User: How can a binder grip a surface where small hydrophobic patches lie among charged side chains and exposed backbone? The target is acylphosphatase, and the binder is a nanobody.

Target sequence: MKEARSESVGDQPVRVTVFVRGQVQGVGFRWWTRARALELGLAGHARNTDDGRVEVVAQGSRLAVARLVSLLGEQPSTTRRPGHVSGLSTPLEGSLRDDLSGFLER

Starting nanobody: QVQLVETGGGLVQAGGSLRLSCAASGRILGIFDTAWFRQAPGTEREFVALITSSGRTQYADSVKGRFVISRDNDKNMAYLQMNSLKSEDTAIYYCGAALSLRGGPTRGPGAYAYWGQGTQVTVSS

Model: It has to cover the patches while giving nearby polar groups suitable partners. All structures and binding effects here are computed, with none measured experimentally. Numbering is sequential along each chain, without an antibody scheme.

Initially, binder Ile31 and Phe32 in CDR1 rest on target Pro91 and the Ala66–Ser70 helix, respectively. In CDR3, Leu99 and Tyr114 meet that helix, Leu101 touches target Val14 and Arg62, Arg102 reaches target Glu93, and Ala111 lies against target Val9. Each variant is made from the best design so far, the template, and compared with it.

User: What happens with binder Ile31 to Phe and Gly108 to Glu?

Model: Computed binding goes up, and this becomes the template. Ile31 reaches only target Pro91, while the broader ring also covers Leu88, Ser89 and Thr90. Glu108 adds packing on target Val9. Either substitution could be responsible.

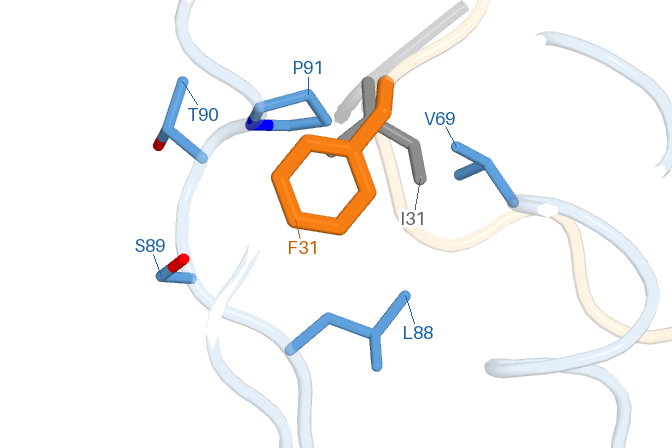
Ile31 to Phe near target Leu88 and Pro91, with the old side chain gray, the new orange and the target blue. The close-ups each come from a single predicted structure, whose polar contacts are dashed; the description keeps to bonds found in a majority of the models.

User: And Gly103 to Ser?

Model: The modelled interface improves, so serine is kept. Glycine only grazes target Glu93, whereas serine hydrogen-bonds to it through both backbone and side chain. A hydroxyl suits a carboxylate, which probably outweighs binder Leu101 leaving target Arg62.

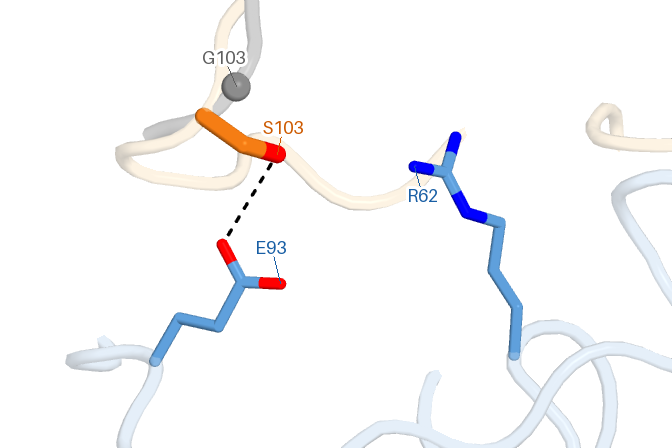
Gly103 to Ser beside target Arg62 and Glu93.

User: What about Phe32 to Ala with Leu99 to Glu?

Model: Predicted binding is greatly reduced, and no reliable pose emerges. In the template, Phe32 covers target Ala66 and Ser70, and Leu99 covers Val65, Ala66 and Val69. Removing a ring and bringing charge onto this hydrophobic patch could both be costly.

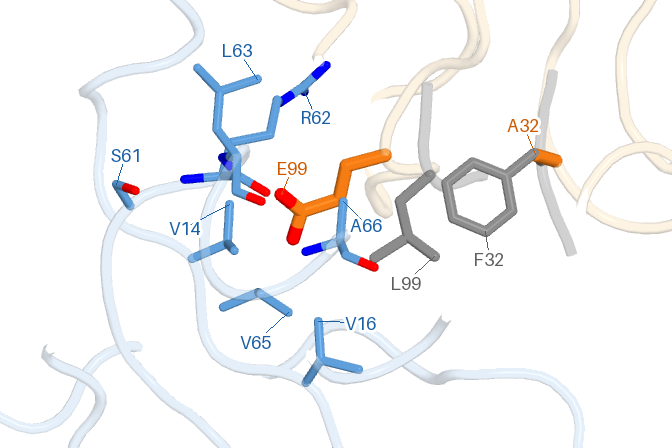
Phe32 to Ala and Leu99 to Glu, overlaid on the template pose near target Val65 and Ala66.

User: Arg27 to Tyr with Phe32 to Leu?

Model: Computed binding drops steeply, leaving the nanobody's placement uncertain. Arg27 originally just brushes target Gln75. Leucine may fit the helix less well than a flat ring, but the substitutions cannot be separated.

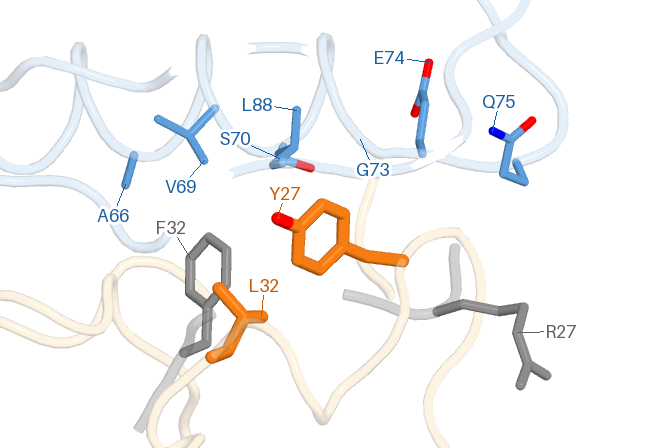
Arg27 to Tyr and Phe32 to Leu near target Ala66, Ser70 and Gln75.

User: How do Leu101 to Val and Gly110 to Arg fare?

Model: The modelled interface deteriorates sharply. Valine keeps leucine's contact with target Glu93. Arg110 lies against target Ser8 but loses glycine's backbone hydrogen bond to target Gly10, and binder Gly26 loses its bond to target Gln75. Those losses may contribute.

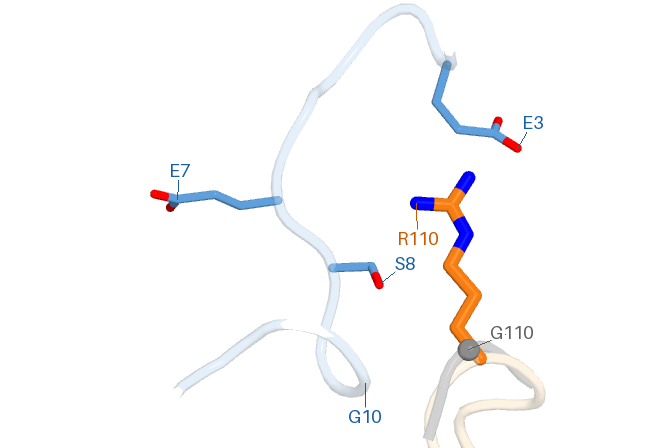
Gly110 to Arg near target Ser8 and Gly10.

User: Ala113 to Val with Tyr114 to Arg?

Model: Predicted binding is much reduced, and the pose shifts. Position 113 trades a backbone hydrogen bond to target Arg67 for packing on Arg62 and Leu63. Arg114 loses tyrosine's packing and hydrogen bond with target Ser70, and nearby target arginines may repel it.

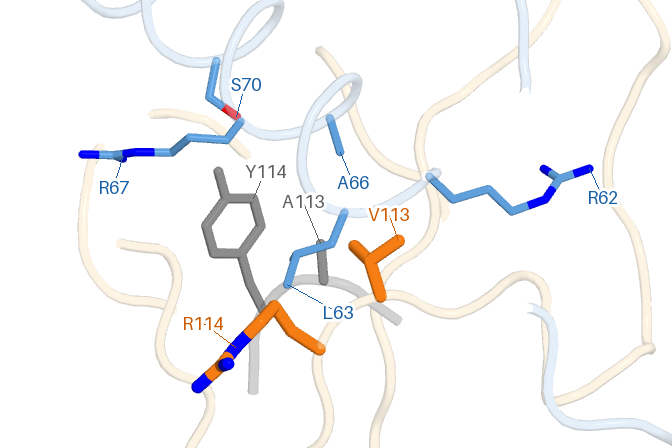
Ala113 to Val and Tyr114 to Arg beside target Leu63, Arg67 and Ser70.

User: What follows from Phe31 to Glu and Ser103 to Gly?

Model: Computed binding goes far down, with no dependable pose. The ring on target Leu88 and the hydroxyl bonded to target Glu93 are both gone, and glutamate probably suits a hydrophobic neighbour poorly.

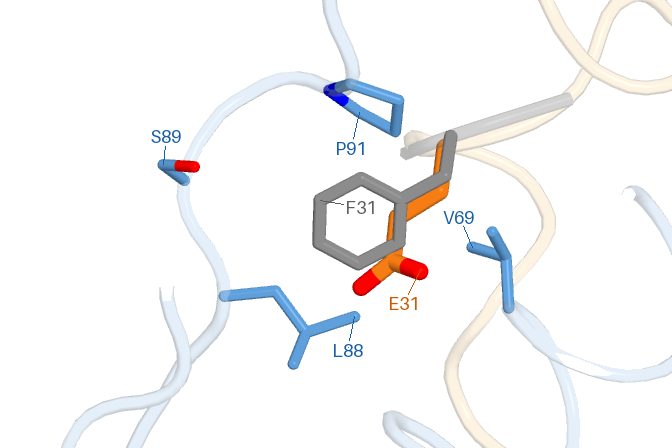
Phe31 to Glu, overlaid on the template pose near target Leu88 and Pro91.

User: Arg102 to Lys with Gly110 to Leu?

Model: Predicted binding is reduced. Lysine loses arginine's faint contact with target Leu92 and Glu93. Leu110, like arginine there, touches target Ser8 but gives up the backbone bond to Gly10, possibly a poor exchange.

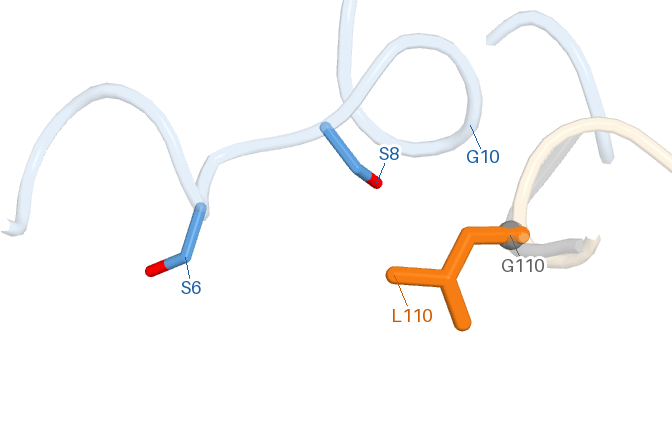
Gly110 to Leu near target Ser8 and Gly10.

User: And Arg102 to Tyr alone?

Model: Computed binding goes down. Tyrosine sits more fully against target Leu92, but neighbouring binder Ser103 loses its backbone hydrogen bond to target Glu93. The added packing apparently fails to compensate.

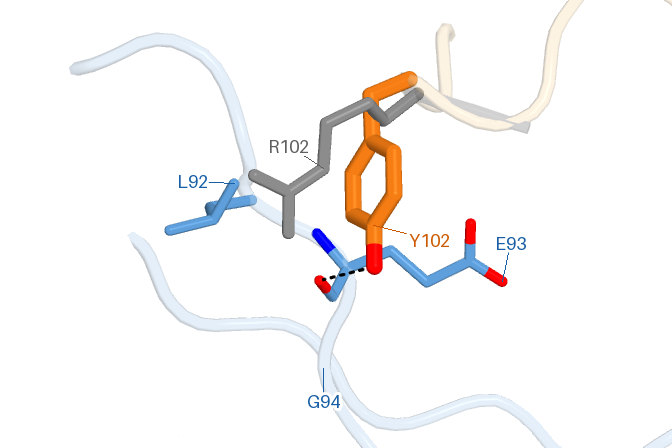
Arg102 to Tyr beside target Leu92 and Glu93.

User: What does Phe31 to Val do?

Model: Predicted binding is essentially unchanged, and the template keeps Phe31. Valine retains target Leu88 and touches Pro91, suggesting that a smaller hydrophobic group suffices. The backbone bonds to target Gly10 and Gln75 disappear here too, so their loss alone cannot explain the earlier declines.

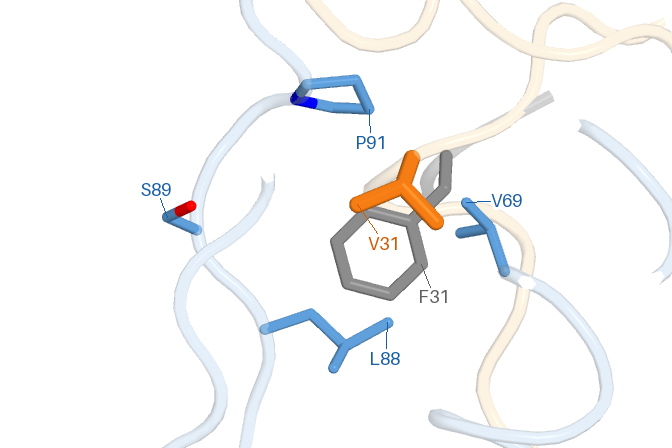
Phe31 to Val near target Leu88 and Pro91.

User: Leu101 to Ile with Ala111 to Ser?

Model: The modelled interface deteriorates greatly. Isoleucine keeps target Glu93 and adds Arg62. Alanine nestles against target Val9 and Arg62, whereas serine only skims them, perhaps because its hydroxyl prefers water. Binder Phe32 also leaves target Ser70.

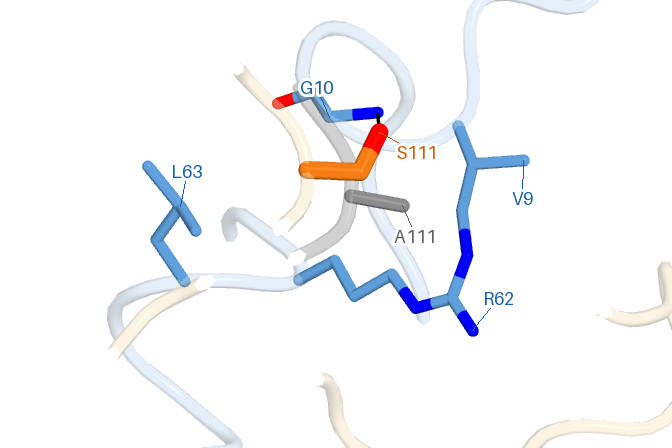
Ala111 to Ser near target Val9 and Arg62.

User: How about Leu99 to Phe with Ser103 to Gly?

Model: There is a large fall in computed binding, and no trustworthy pose. Phenylalanine may crowd leucine's place on target Val65, Ala66 and Val69, but the variant also removes the helpful serine at target Glu93.

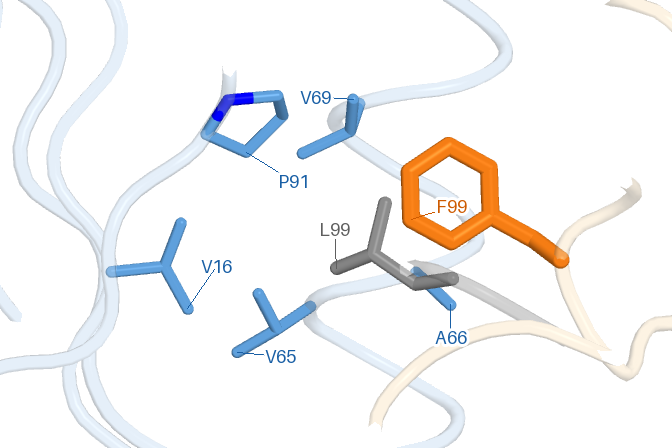
Leu99 to Phe near target Val65, Ala66 and Val69.

User: Ile28 to Gly with Phe32 to Glu?

Model: Predicted binding is severely reduced, and the pose is unresolved. Glycine removes the side chain resting on target Glu74 and may loosen CDR1, while glutamate puts charge where a ring meets the helix.

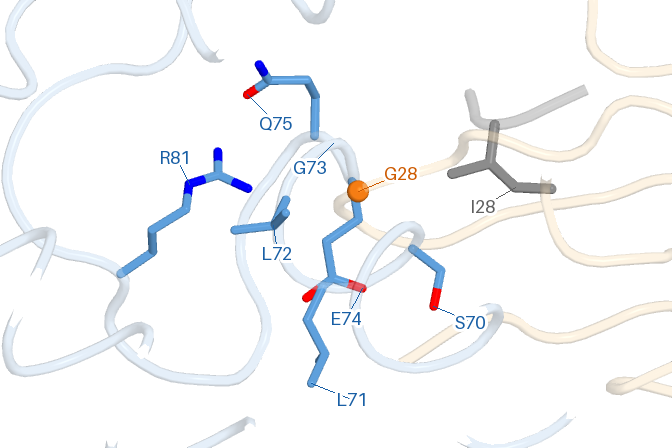
Ile28 to Gly, overlaid on the template pose near target Gly73 and Glu74.

User: Tyr114 to Glu by itself?

Model: Computed binding goes down sharply. Glutamate gives up the packing and hydrogen bond at target Ser70 and scarcely reaches Arg67. A nearby opposite charge seems no substitute for tyrosine's ring and hydroxyl.

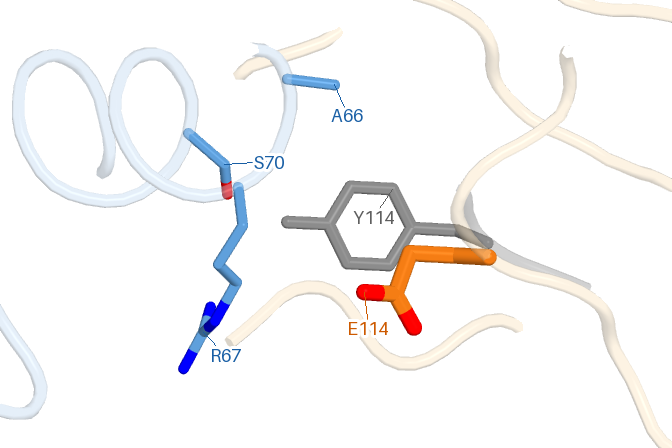
Tyr114 to Glu beside target Arg67 and Ser70.

User: Phe32 to Ala with Ser103 to Gly?

Model: The modelled interface deteriorates badly, with no convincing placement. The ring against target Ala66 and Ser70 disappears along with the hydroxyl at target Glu93, so Phe32's own share remains unclear.

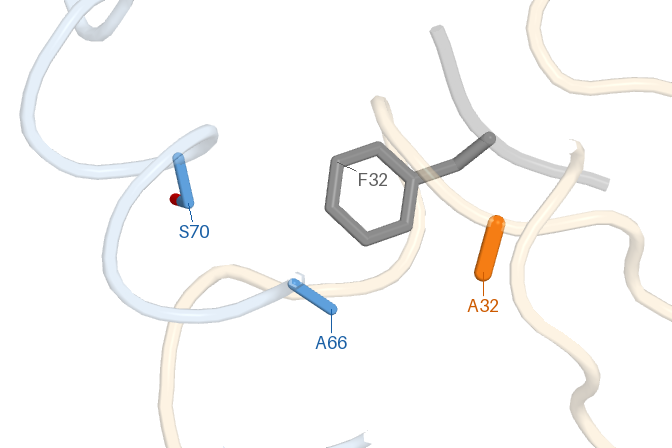
Phe32 to Ala beside target Ala66 and Ser70.

User: What about Gly30 to Lys with Gly110 to Asp?

Model: Predicted binding is improved, and both enter the template. Position 30 has no lasting target contact before or after. Asp110 keeps the backbone bond to target Gly10, packs against Ser8 and Val9, and hydrogen-bonds to Ser8 and the Val9 backbone. A short carboxylate suits such donors, making it the likelier contributor, though it is not isolated. Meanwhile, binder Phe32 loses its helix contacts.

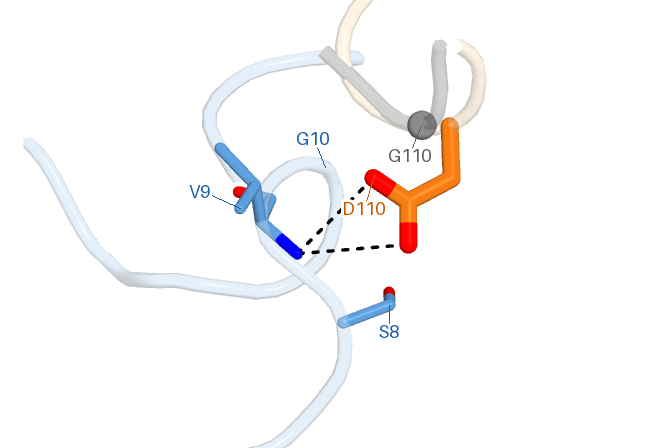
Gly110 to Asp beside target Ser8, Val9 and Gly10.

User: Gly26 to Ala with Ala111 to Glu?

Model: Computed binding falls a long way. Glu111 forms a salt bridge with target Arg62 but abandons alanine's contact with Val9. Ala26 loses the backbone bond to target Gln75, and binder Ile28 leaves target Gly73 and Glu74. Both positions may have little room for larger residues.

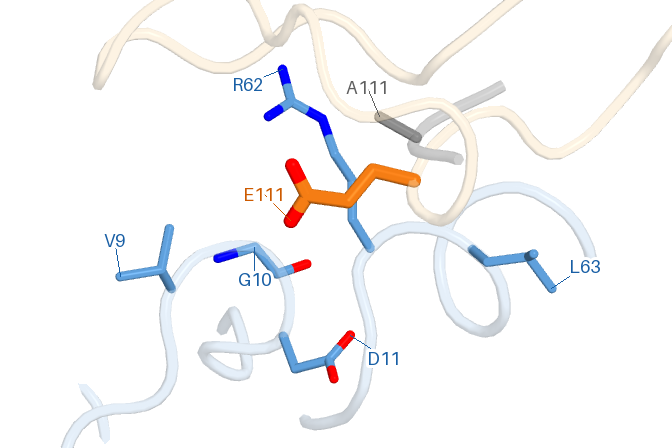
Ala111 to Glu near target Val9, Gly10 and Arg62.

User: And Glu108 to Ile with Tyr114 to Val?

Model: The modelled interface deteriorates. Position 108 still meets target Val9, but Val114 hardly reaches target Ser70 and has no hydroxyl to bond with it, a plausible cause. Binder Ser103 also loses its backbone bond to target Glu93.

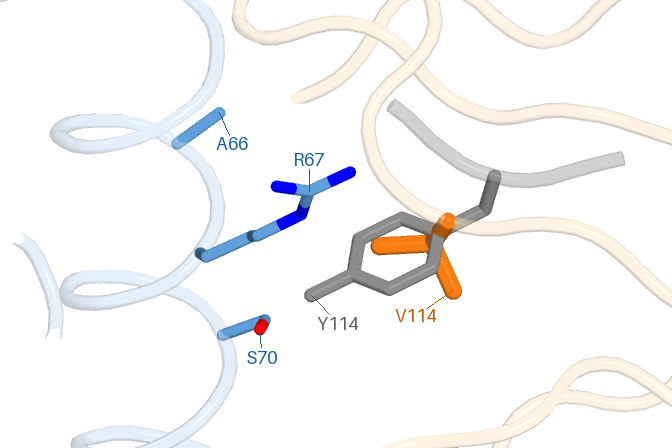
Tyr114 to Val beside target Arg67 and Ser70.

User: Which design comes out best overall?

Model: The one carrying Gly30 to Lys, Ile31 to Phe, Gly103 to Ser, Gly108 to Glu and Gly110 to Asp. Its predicted binding is greatly improved over the start, and its interface is modelled with confidence.

Final sequence: QVQLVETGGGLVQAGGSLRLSCAASGRILKFFDTAWFRQAPGTEREFVALITSSGRTQYADSVKGRFVISRDNDKNMAYLQMNSLKSEDTAIYYCGAALSLRSGPTREPDAYAYWGQGTQVTVSS

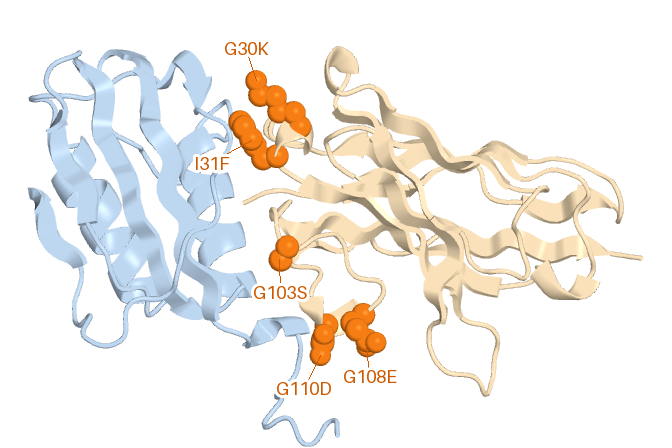
The final complex, with the target pale blue, the binder pale orange and substituted side chains as orange spheres.

User: What does this target want from a binder?

Model: The predictions favor hydrophobic packing surrounded by well-placed hydrogen bonds. Binder Leu99 covers target Val65, Ala66 and Val69, while Phe or Val at binder position 31 covers target Leu88 and Pro91. Single substitutions support binder Tyr114 at target Ser70, Ser103 at target Glu93, and Arg over Tyr at binder position 102.

Paired substitutions give weaker support to binder Asp110 and a small Ala111 around target Ser8 and Val9. They also favor keeping binder Gly26, Ile28, Leu101 and Phe32, although the final contacts do not explain a need for Phe32.

The predictions argue against charge at binder positions 31, 32 and 99, Arg or Leu at 110, and replacing Tyr114. Gaining a contact, even a salt bridge, can leave computed binding lower when established contacts are lost with it.